Student: The target is a MerR family transcriptional regulator from Lactobacillales, possibly just one domain: MIIDIALLKKMSVSIGEAANITGVPIRKLRYWEDKHIIQSVDEGLNKTRKFDYYEIKKIILIKELLDEGYTLEKAAEKVAIRIKNLQEAFDKMEQSQKEEPSSD

The starting binder is a nanobody, numbered sequentially along its chain: QVQLVESGGGLVQPGGSLRLSCAASGFTISLNIVSWVRQAPGEGFEWVSSIFFIGLTADGDSAKGRFTTSRDDAKNTLYLQMSNLQPEDTGVYYCATETLGPHTPPGFSWGQGTQVTVSS

Here is the predicted structure of the unmutated complex.
């Protein structure tokens, strides 16, 4: 309805683009990835790290909690819950769009 | 506080053009997905387009070839450039975004809308 959920799931950006979008330096993003706080995939022959929409939102929220004085561990834990809730909200919207023309 | 304010609607003749604006405050449009949605009289909501971080756009069927979505990150403002408008484009146009903070559950915000009327 408000957004094409299938298209949203396919979007990804490089680690450099993620750093530019979020204001988190690449060095920190790599560290967070090493700690399994964020996840990327390698794409193409260049093996470029790519981060999808949910990972970008995760980075943004973690940065905000760190600025508030949270430890990285506590920030990551809290943000994982928030991103799960966002994913569930989008999945419900996508399901509603598919079920509206059901012949019931 | 998240706010979205649409403007730029009006009365135009068929074939005409309009540029709609959506001024955003309380959040950064480049860090969110922001969409144009419209509602014709007596109809449900129709997705028009979305813009993603890095400036990528996705268009609904009604927008392809006629409407261009853009944003000005310095002004925190979303735009919809509409061309070759037809009577079926008549409706209220809203901008909408997802909201999510570190301390708040996910939600969606939209503005009051701006009226577009295409008539002879």
């Amino acid at each position: 309805m408000i957004i094409d959920i299938a298209l949203l799931k396919k979007m990804s950006v490089s680690i450099g683009e993620a750093a530019n979008i979020t204001g988190v330096p690449i060095r920190k993003l790599r560290y967070w990835e090493d700690k399994h706080i964020i996840q990327s995939v390698d794409e193409g022959l260049n093996k470029t790290r790519k981060f999808d929409y949910y990972e970008i939102k995760k980075i943004i929220l973690i940065k905000e909690l760190l600025d508030e004085g949270y430890t990285l561990e506590k920030a990551a834990e809290k943000v994982a819950i928030r991103i799960k809730n966002l994913q569930e909200a989008f999945d419900k919207m996508e399901q509603s769009q598919k079920e509206e023309p059901s012949s019931d | 506080q998240v706010q979205l304010v649409e403007s730029g609607g009006g009365l135009v003749q068929p074939g005409g053009s309009l540029r709609l604006s959506c001024a955003a405050s309380g959040f950064t449009i480049s860090l969110n997905i922001v969409s144009w949605v419209r509602q014709a009289p007596g109809e449900g909501f129709e997705w028009v387009s979305s813009i993603f971080f890095i400036g990528l756009t996705a268009d609904g069927d009604s927008a392809k070839g006629r409407f261009t979505t853009s944003r000005d990150d310095a002004k925190n403002t979303l735009y919809l450039q509409m061309s070759n408008l037809q009577p079926e484009d008549t409706g209220v146009y809203y901008c909408a975004t997802e909201t999510l903070g570190p301390h708040t559950p996910p939600g969606f915000s939209w503005g009051q809308g701006t009226q577009v009327t295409v008539s002879s």

Where does it sit?

Tutor: On a largely helical surface. CDR1 and CDR2 cover the target's Leu7, Met11, Ile21 and Tyr53, CDR3 runs past its Arg82 and Leu86, and the framework meets its N-terminus. Every structure and binding effect here is a computed prediction, not a measurement. Each round is compared with the reference, the best design so far.

Student: The first round is S35L/F52W/T104V. Ser35 and Thr104 hydrogen-bond to the target's Ile2 backbone and Arg82 respectively, and Phe52 lies against its Leu7, Leu8 and Met11. True or false: predicted binding weakens.

Tutor: True, greatly. Val104 keeps the backbone bond, but Leu35 has no lasting contact, and Trp52 trades the target's leucines for its Tyr53. The lost hydrogen bond and added bulk may both hurt.

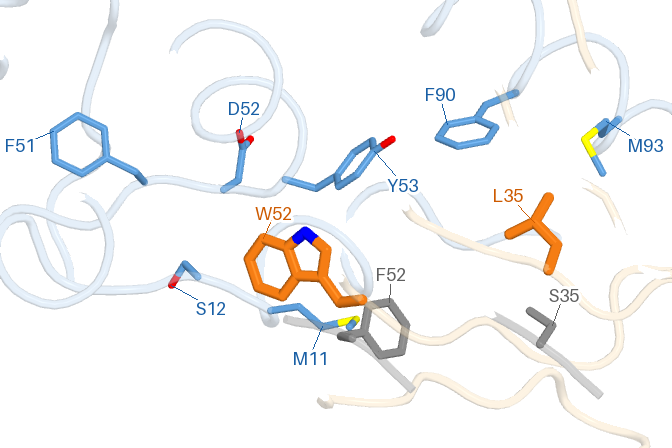
F52W and S35L near target Met11, Tyr53 and Phe90, with old side chains gray, new ones orange and target residues blue. Here and below, any dashes link polar atoms that lie close in one sampled model; the text follows the consensus of the predictions, so the two can differ.

Student: In CDR1, Ser30 has no stable partner, while Ile33 rests on target Ile3, Leu8 and Tyr53. What does S30H/I33T do?

Tutor: It weakens predicted binding. His30 only grazes target Ile21, and Thr33 hardly reaches its old partners. Threonine is probably too small and polar for that hydrophobic patch.

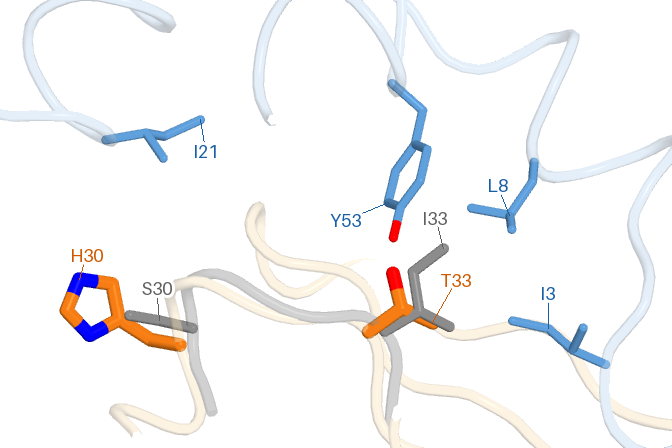
I33T and S30H with target Ile3, Leu8, Ile21 and Tyr53.

Student: Leu31 contacts target Ile21 and Ile60, its backbone and Asn32 both hydrogen-bond to target Lys57, and Ala96 brushes target Ile2. Is L31I/N32D/A96G a better binder?

Tutor: No, it is predicted to be poorer. Asp32 bonds to the target's Tyr53 and forms a salt bridge with its Lys57. However, Ile31 loses the backbone bond and Gly96 loses touch, which may outweigh the charge pairing.

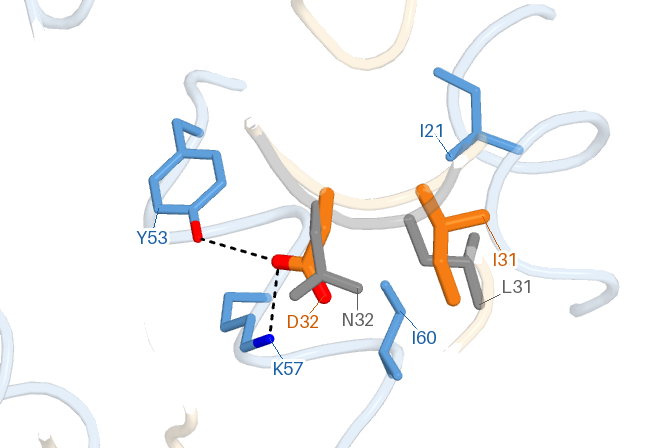
L31I and N32D with target Ile21, Tyr53, Lys57 and Ile60.

Student: Next is F52V/E98L/L100V. Phe52 covers target Leu7, Leu8 and Met11. In CDR3, Glu98 bonds to target Tyr53 and Lys57, and Leu100 meets target Leu61, Arg82 and Leu86. Does this variant bind more tightly?

Tutor: Yes, by prediction, and it becomes the reference. Leu98 settles against the target's Leu86, Ala89 and Phe90, while both valines keep most of the old contacts. Covering that nonpolar surface may be worth more than the salt bridge, though no substitution is isolated.

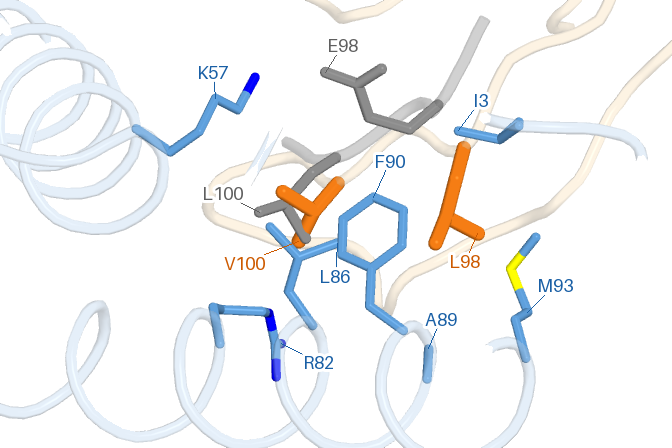
E98L and L100V with target Lys57, Arg82, Leu86, Ala89 and Phe90.

Student: Ser50 skims target Asp4 and Leu7, Gly101 skims target Leu61 and Arg82, and Pro106 lies on target Asn85 and Leu86. How does S50I/G101P/P106K affect the favourability of binding?

Tutor: It falls sharply in the prediction, which finds no reliable placement. There are no new contacts to interpret, but moving a proline could distort CDR3.

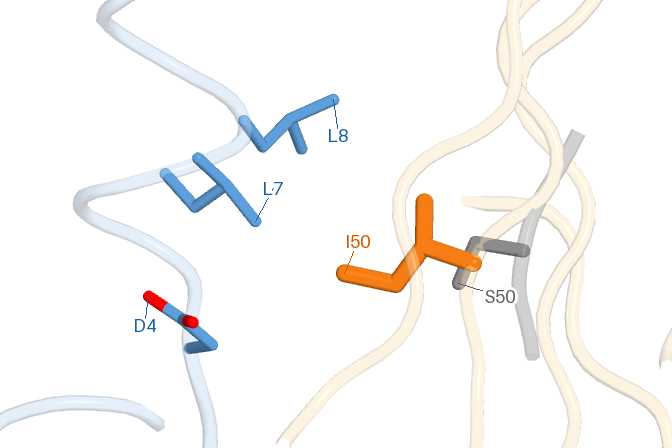
S50I with target Asp4, Leu7 and Leu8.

Student: Here Leu31 meets target Lys57 and Ile60, while Ser35 only brushes the target's N-terminus. True or false: L31W/S35L binds less tightly than the reference.

Tutor: True, as modelled. Trp31 bonds to the target's Ile21 backbone instead of Lys57, and Leu35 reaches its Ile2 and Ile3. Yet binder Ile33 and Val100 lose some packing, suggesting that the larger residues displace useful contacts.

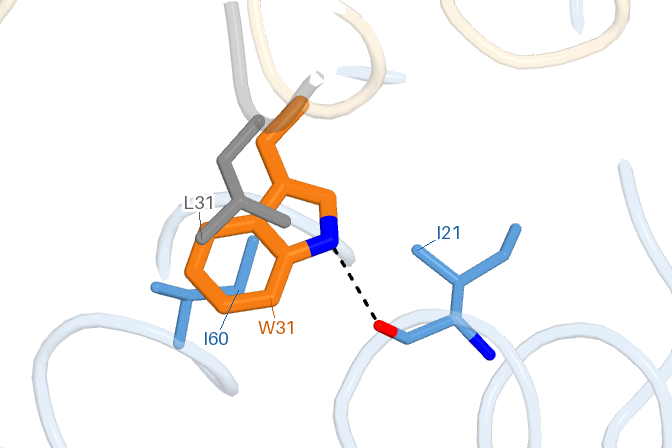
L31W with target Ile21 and Ile60.

Student: Asn32 bonds to target Lys57, Ser50 lightly touches target Asp4 and Leu7, and Val100 sits on target Arg82 and Leu86. What does N32S/S50K/V100L do?

Tutor: Predicted binding weakens. Lys50 forms a salt bridge with the target's Asp4, and Leu100 adds its Lys57 and Leu61. Ser32, though, seems too short to hold Lys57, which may account for some of the loss.

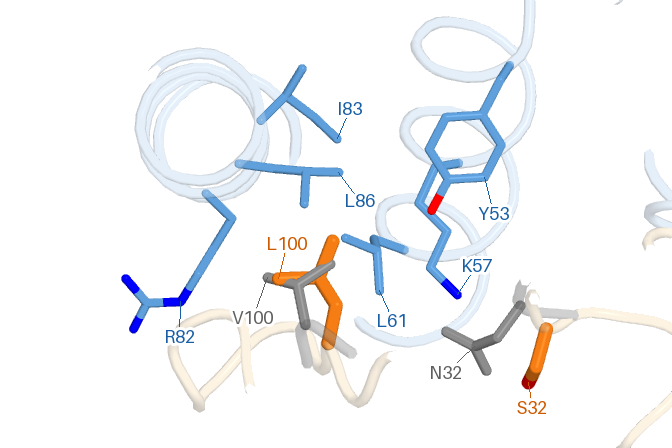
V100L and N32S with target Lys57, Leu61, Arg82 and Leu86.

Student: In CDR2, Phe53 spans the target's Met11, Ile21, Tyr53 and Ile56, and Val100 still meets its Arg82 and Leu86. Is F53P/V100A the better binder?

Tutor: Yes, predicted to be far better, so it is the new reference. Pro53 retains only target Met11 and Tyr53, Ala100 makes glancing contacts, and binder Pro106 gains target Ala89. Contacts alone don't explain this. Proline may stiffen CDR2 in a suitable shape.

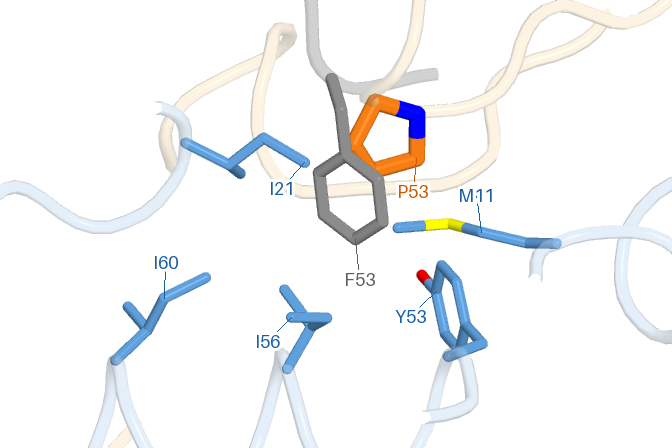
F53P with target Met11, Ile21, Tyr53 and Ile56.

Student: Ile51 and Thr104 just graze the target's Leu7 and Arg82 respectively, while Phe108 covers its Ile2 and Met93. Does I51L/T104Q/F108I bind more tightly?

Tutor: No, far less tightly in the model. Leu51 and Gln104 remain peripheral, and Ile108 loses target Met93, perhaps for lack of the ring's reach. Binder Ile33 and Ser50 also lose hydrogen bonds.

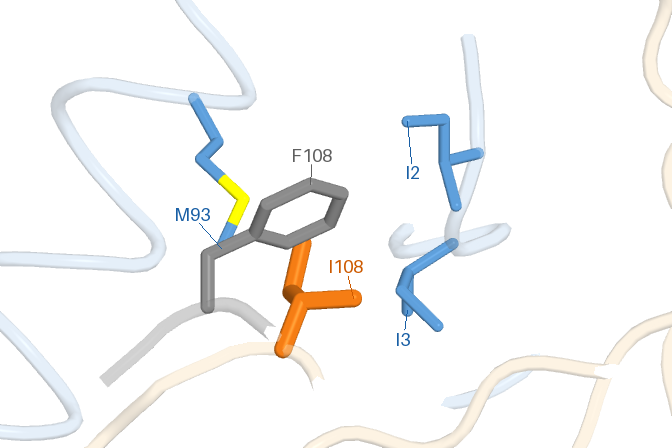
F108I with target Ile2, Ile3 and Met93.

Student: Ile51 brushes target Leu7, Pro53 meets target Met11 and Tyr53, and Leu98 now lies on target Ala89, Phe90 and Met93. How does I51A/P53E/L98Y affect binding favourability?

Tutor: The predicted drop is large. Ala51 loses contact, Glu53 pairs with the target's Lys57 and Tyr53 but leaves its Met11, and Tyr98 exchanges its Ala89 for Leu86. Binder Ile33 loses its bond to target Tyr53, so the new residues may unseat CDR1.

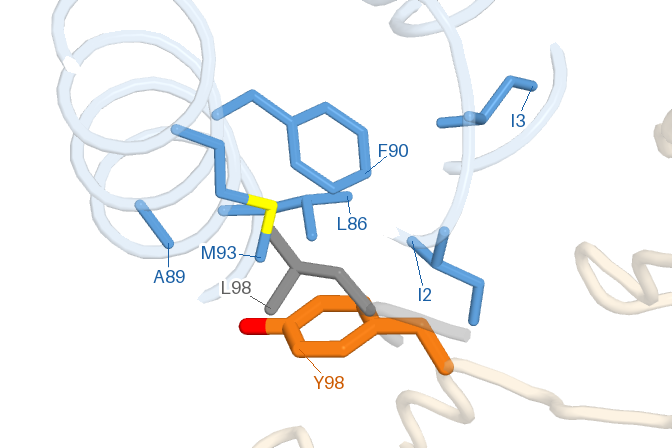
L98Y with target Leu86, Ala89, Phe90 and Met93.

Student: Pro53 sits on target Met11 and Tyr53, Thr99 skims target Lys57 and Leu86, and Thr104 skims target Arg82. True or false: P53M/T99W/T104F binds less tightly.

Tutor: True, by prediction. Met53 adds the target's Ile56 and Lys57, Trp99 hardly engages, and Phe104 bonds to its Arg82 through the backbone. These gains don't explain a decline, but losing proline's rigidity might.

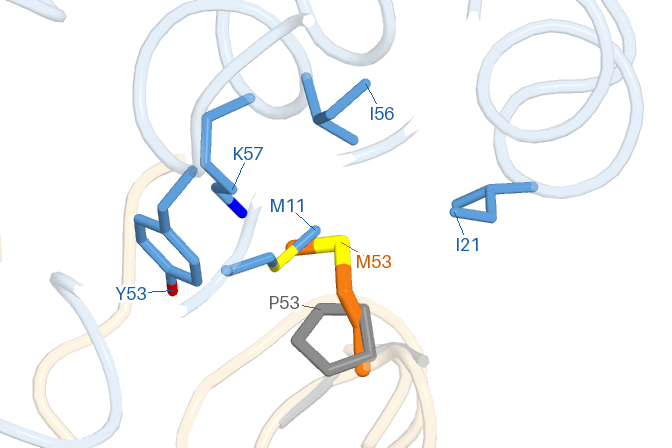
P53M with target Met11, Tyr53, Ile56 and Lys57.

Student: Asn32 holds target Lys57, Ile54 touches target Met11, and Leu98 covers target Ala89, Phe90 and Met93. What does N32Q/I54Y/L98Y do?

Tutor: It greatly weakens computed binding. Gln32 keeps its bond, Tyr54 reaches target Val13 and Glu17, and Tyr98 adds target Ile3 and Leu86. Binder Ile33, Ser50 and Pro102 all lose contacts, so the rings may prop the interface apart.

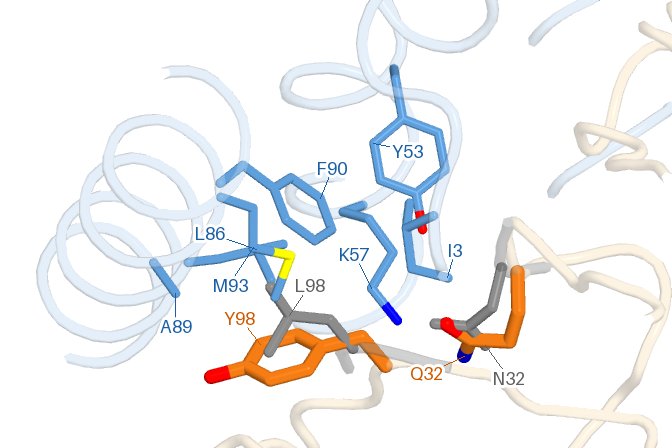
L98Y and N32Q with target Ile3, Lys57, Leu86 and Phe90.

Student: With Asn32 and Leu98 on those same partners, is N32Y/L98K a better binder?

Tutor: No, it is predicted to be much poorer, with no dependable docking position. Plausibly, lysine brings charge into a hydrophobic patch while tyrosine crowds the target's Lys57.

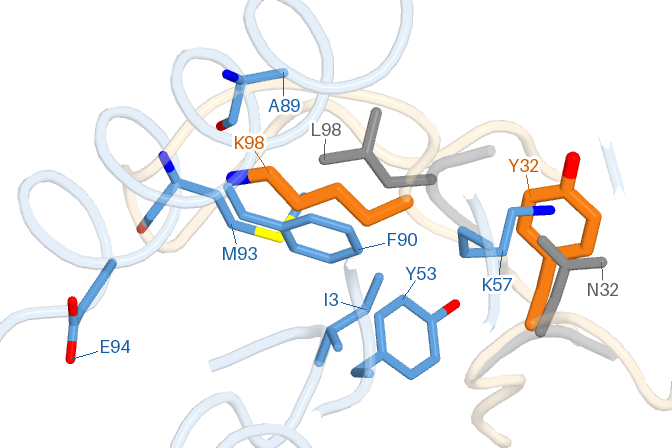
L98K and N32Y laid onto the reference pose, near target Lys57, Phe90 and Met93.

Student: Ser50 now bonds to the target's Asp4 backbone, Pro53 meets its Met11 and Tyr53, and Ala58 touches its Leu7. Does S50Y/P53Q/A58M bind more tightly?

Tutor: No, the model has it much weaker. Tyr50 and Met58 keep their partners, but Gln53 loses target Met11. Binder Phe45 and Trp47 lose contacts with the target's N-terminus, perhaps pushed away by the added bulk.

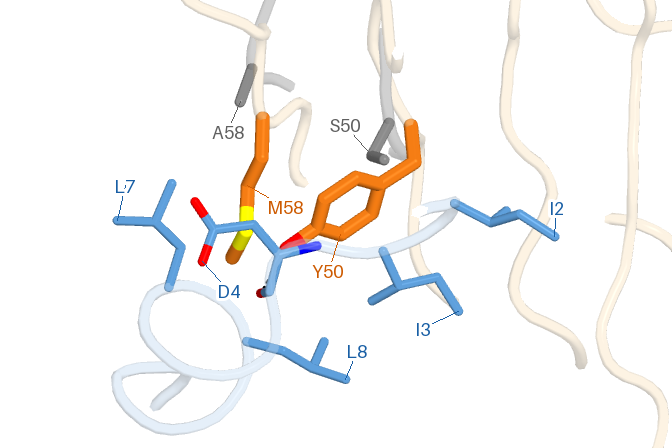
S50Y and A58M with target Ile2, Asp4 and Leu7.

Student: Ser35 bonds to the target's Ile2 backbone, Ile51 grazes its Leu7, and Leu98 occupies the patch around its Phe90. How does S35I/I51S/L98V affect binding favourability?

Tutor: Predicted favourability plunges, and the placement is uncertain. Ile35 lacks serine's hydroxyl, Val98 has less reach, and Ser51 may destabilise the nanobody's core. Any could contribute.

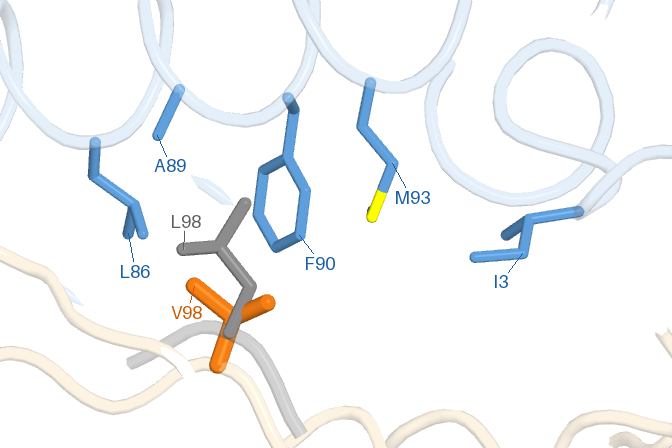
L98V with target Leu86, Ala89, Phe90 and Met93.

Student: Ile33 nestles among target Ile3, Leu8, Tyr53 and Phe90, with a backbone bond to that tyrosine. Pro53 meets target Met11 and Tyr53, and Thr104 brushes target Arg82. True or false: I33M/P53E/T104F binds less tightly.

Tutor: True, by a wide predicted margin. Glu53 again pairs with target Lys57 and Phe104 bonds to target Arg82, but Met33 loses target Tyr53 altogether. Polar gains apparently cannot replace the fit of isoleucine and proline.

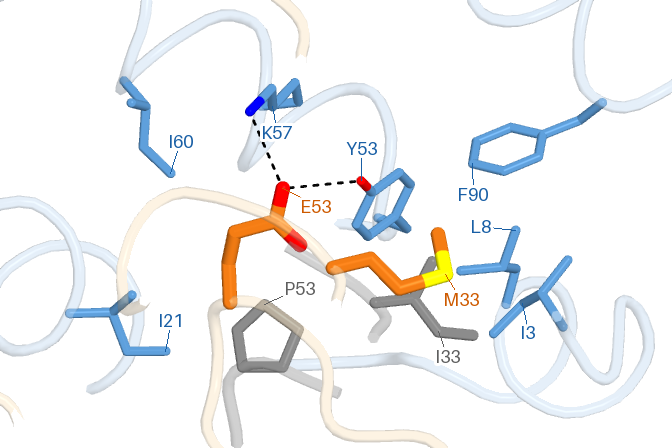
I33M and P53E with target Ile3, Leu8, Tyr53 and Lys57.

Student: Val52 touches target Leu7, Ile54 touches target Met11, and Ala100 skims target Lys57, Leu61 and Leu86. What does V52I/I54N/A100V do?

Tutor: It strengthens predicted binding and becomes the reference. Ile52 spans the target's Leu7 and Met11, Asn54 meets its Val13, and Val100 rests on its Arg82 and Leu86. Modest enlargements at 52 and 100 may fill gaps without crowding, though the credit cannot be divided.

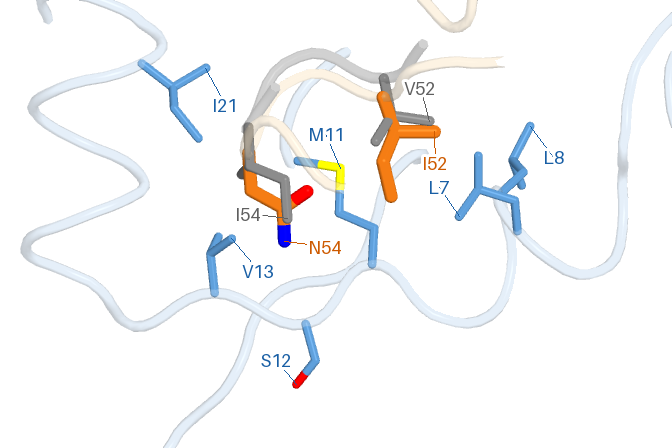
V52I and I54N with target Leu7, Met11 and Val13.

Student: Leu56 lies on target Leu7, while His103 bonds to target Glu68 and packs against target Tyr70 and Lys78. Is L56S/H103S a better binder?

Tutor: No, it is predicted to be far poorer, and it docks differently. Ser56 moves to target Ile21, and Ser103 has no persistent partner. The larger side chains probably helped fix the orientation.

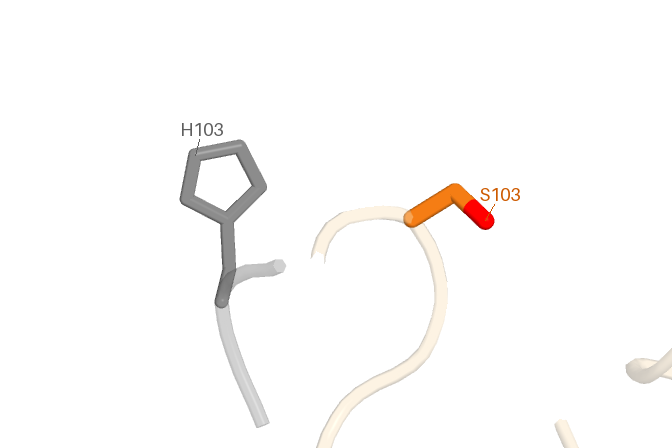
H103S with the previous binder laid onto the new pose, and no target residue near enough to draw.

Student: Pro53 meets target Met11 and Tyr53, and Val100 meets target Arg82 and Leu86. Pro102 lies on target Leu61, Glu64 and Leu65, with a backbone bond to Arg82. Does P53F/V100F/P102V bind more tightly?

Tutor: No, far less tightly by prediction. Both phenylalanines touch more of the target, but Val102 loses its Glu64, and binder Ile33 loses its hold on target Tyr53 and Phe90. Extra bulk and the loss of both prolines may spoil the fit.

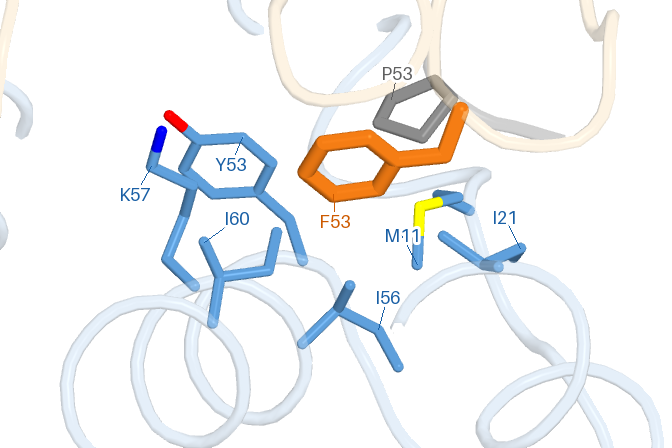
P53F with target Met11, Ile21, Tyr53 and Ile60.

Student: Which design is best overall?

Tutor: The one carrying F52I/F53P/I54N/E98L/L100V, which has a confidently modelled interface and is predicted to bind far better than the start: QVQLVESGGGLVQPGGSLRLSCAASGFTISLNIVSWVRQAPGEGFEWVSSIIPNGLTADGDSAKGRFTTSRDDAKNTLYLQMSNLQPEDTGVYYCATLTVGPHTPPGFSWGQGTQVTVSS

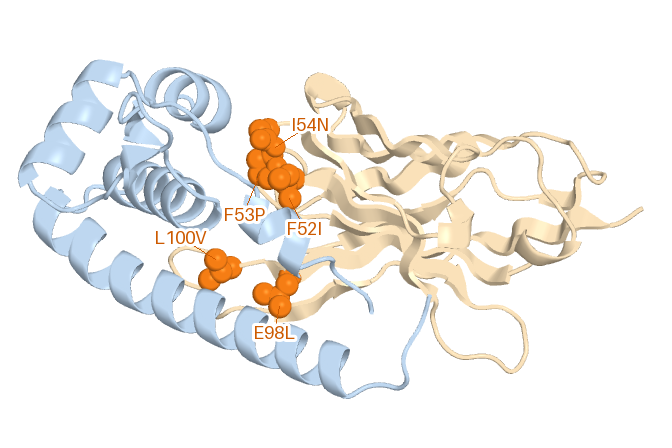
The final complex, with the target pale blue, the binder pale orange and side chains differing from the start as orange spheres.

Student: So what does this target want from a binder?

Tutor: The predictions favor compact hydrophobic side chains: Ile33 against the target's Ile3, Leu8 and Tyr53, Ile52 on its Leu7 and Met11, Leu98 on its Ala89 and Phe90, and valine or alanine at 100 near its Leu86. They favor prolines at 53 and 102, and Phe108 reaching target Met93.

They also favor keeping the binder's polar anchors: Asn32 to target Lys57, Ser35 and Ser50 to the target's N-terminal backbone, and His103 to target Glu68. They disfavor enlarging those serines, adding aromatic bulk at 98 or 100, and giving up close packing for a salt bridge. Because substitutions always come in groups, each preference remains an inference.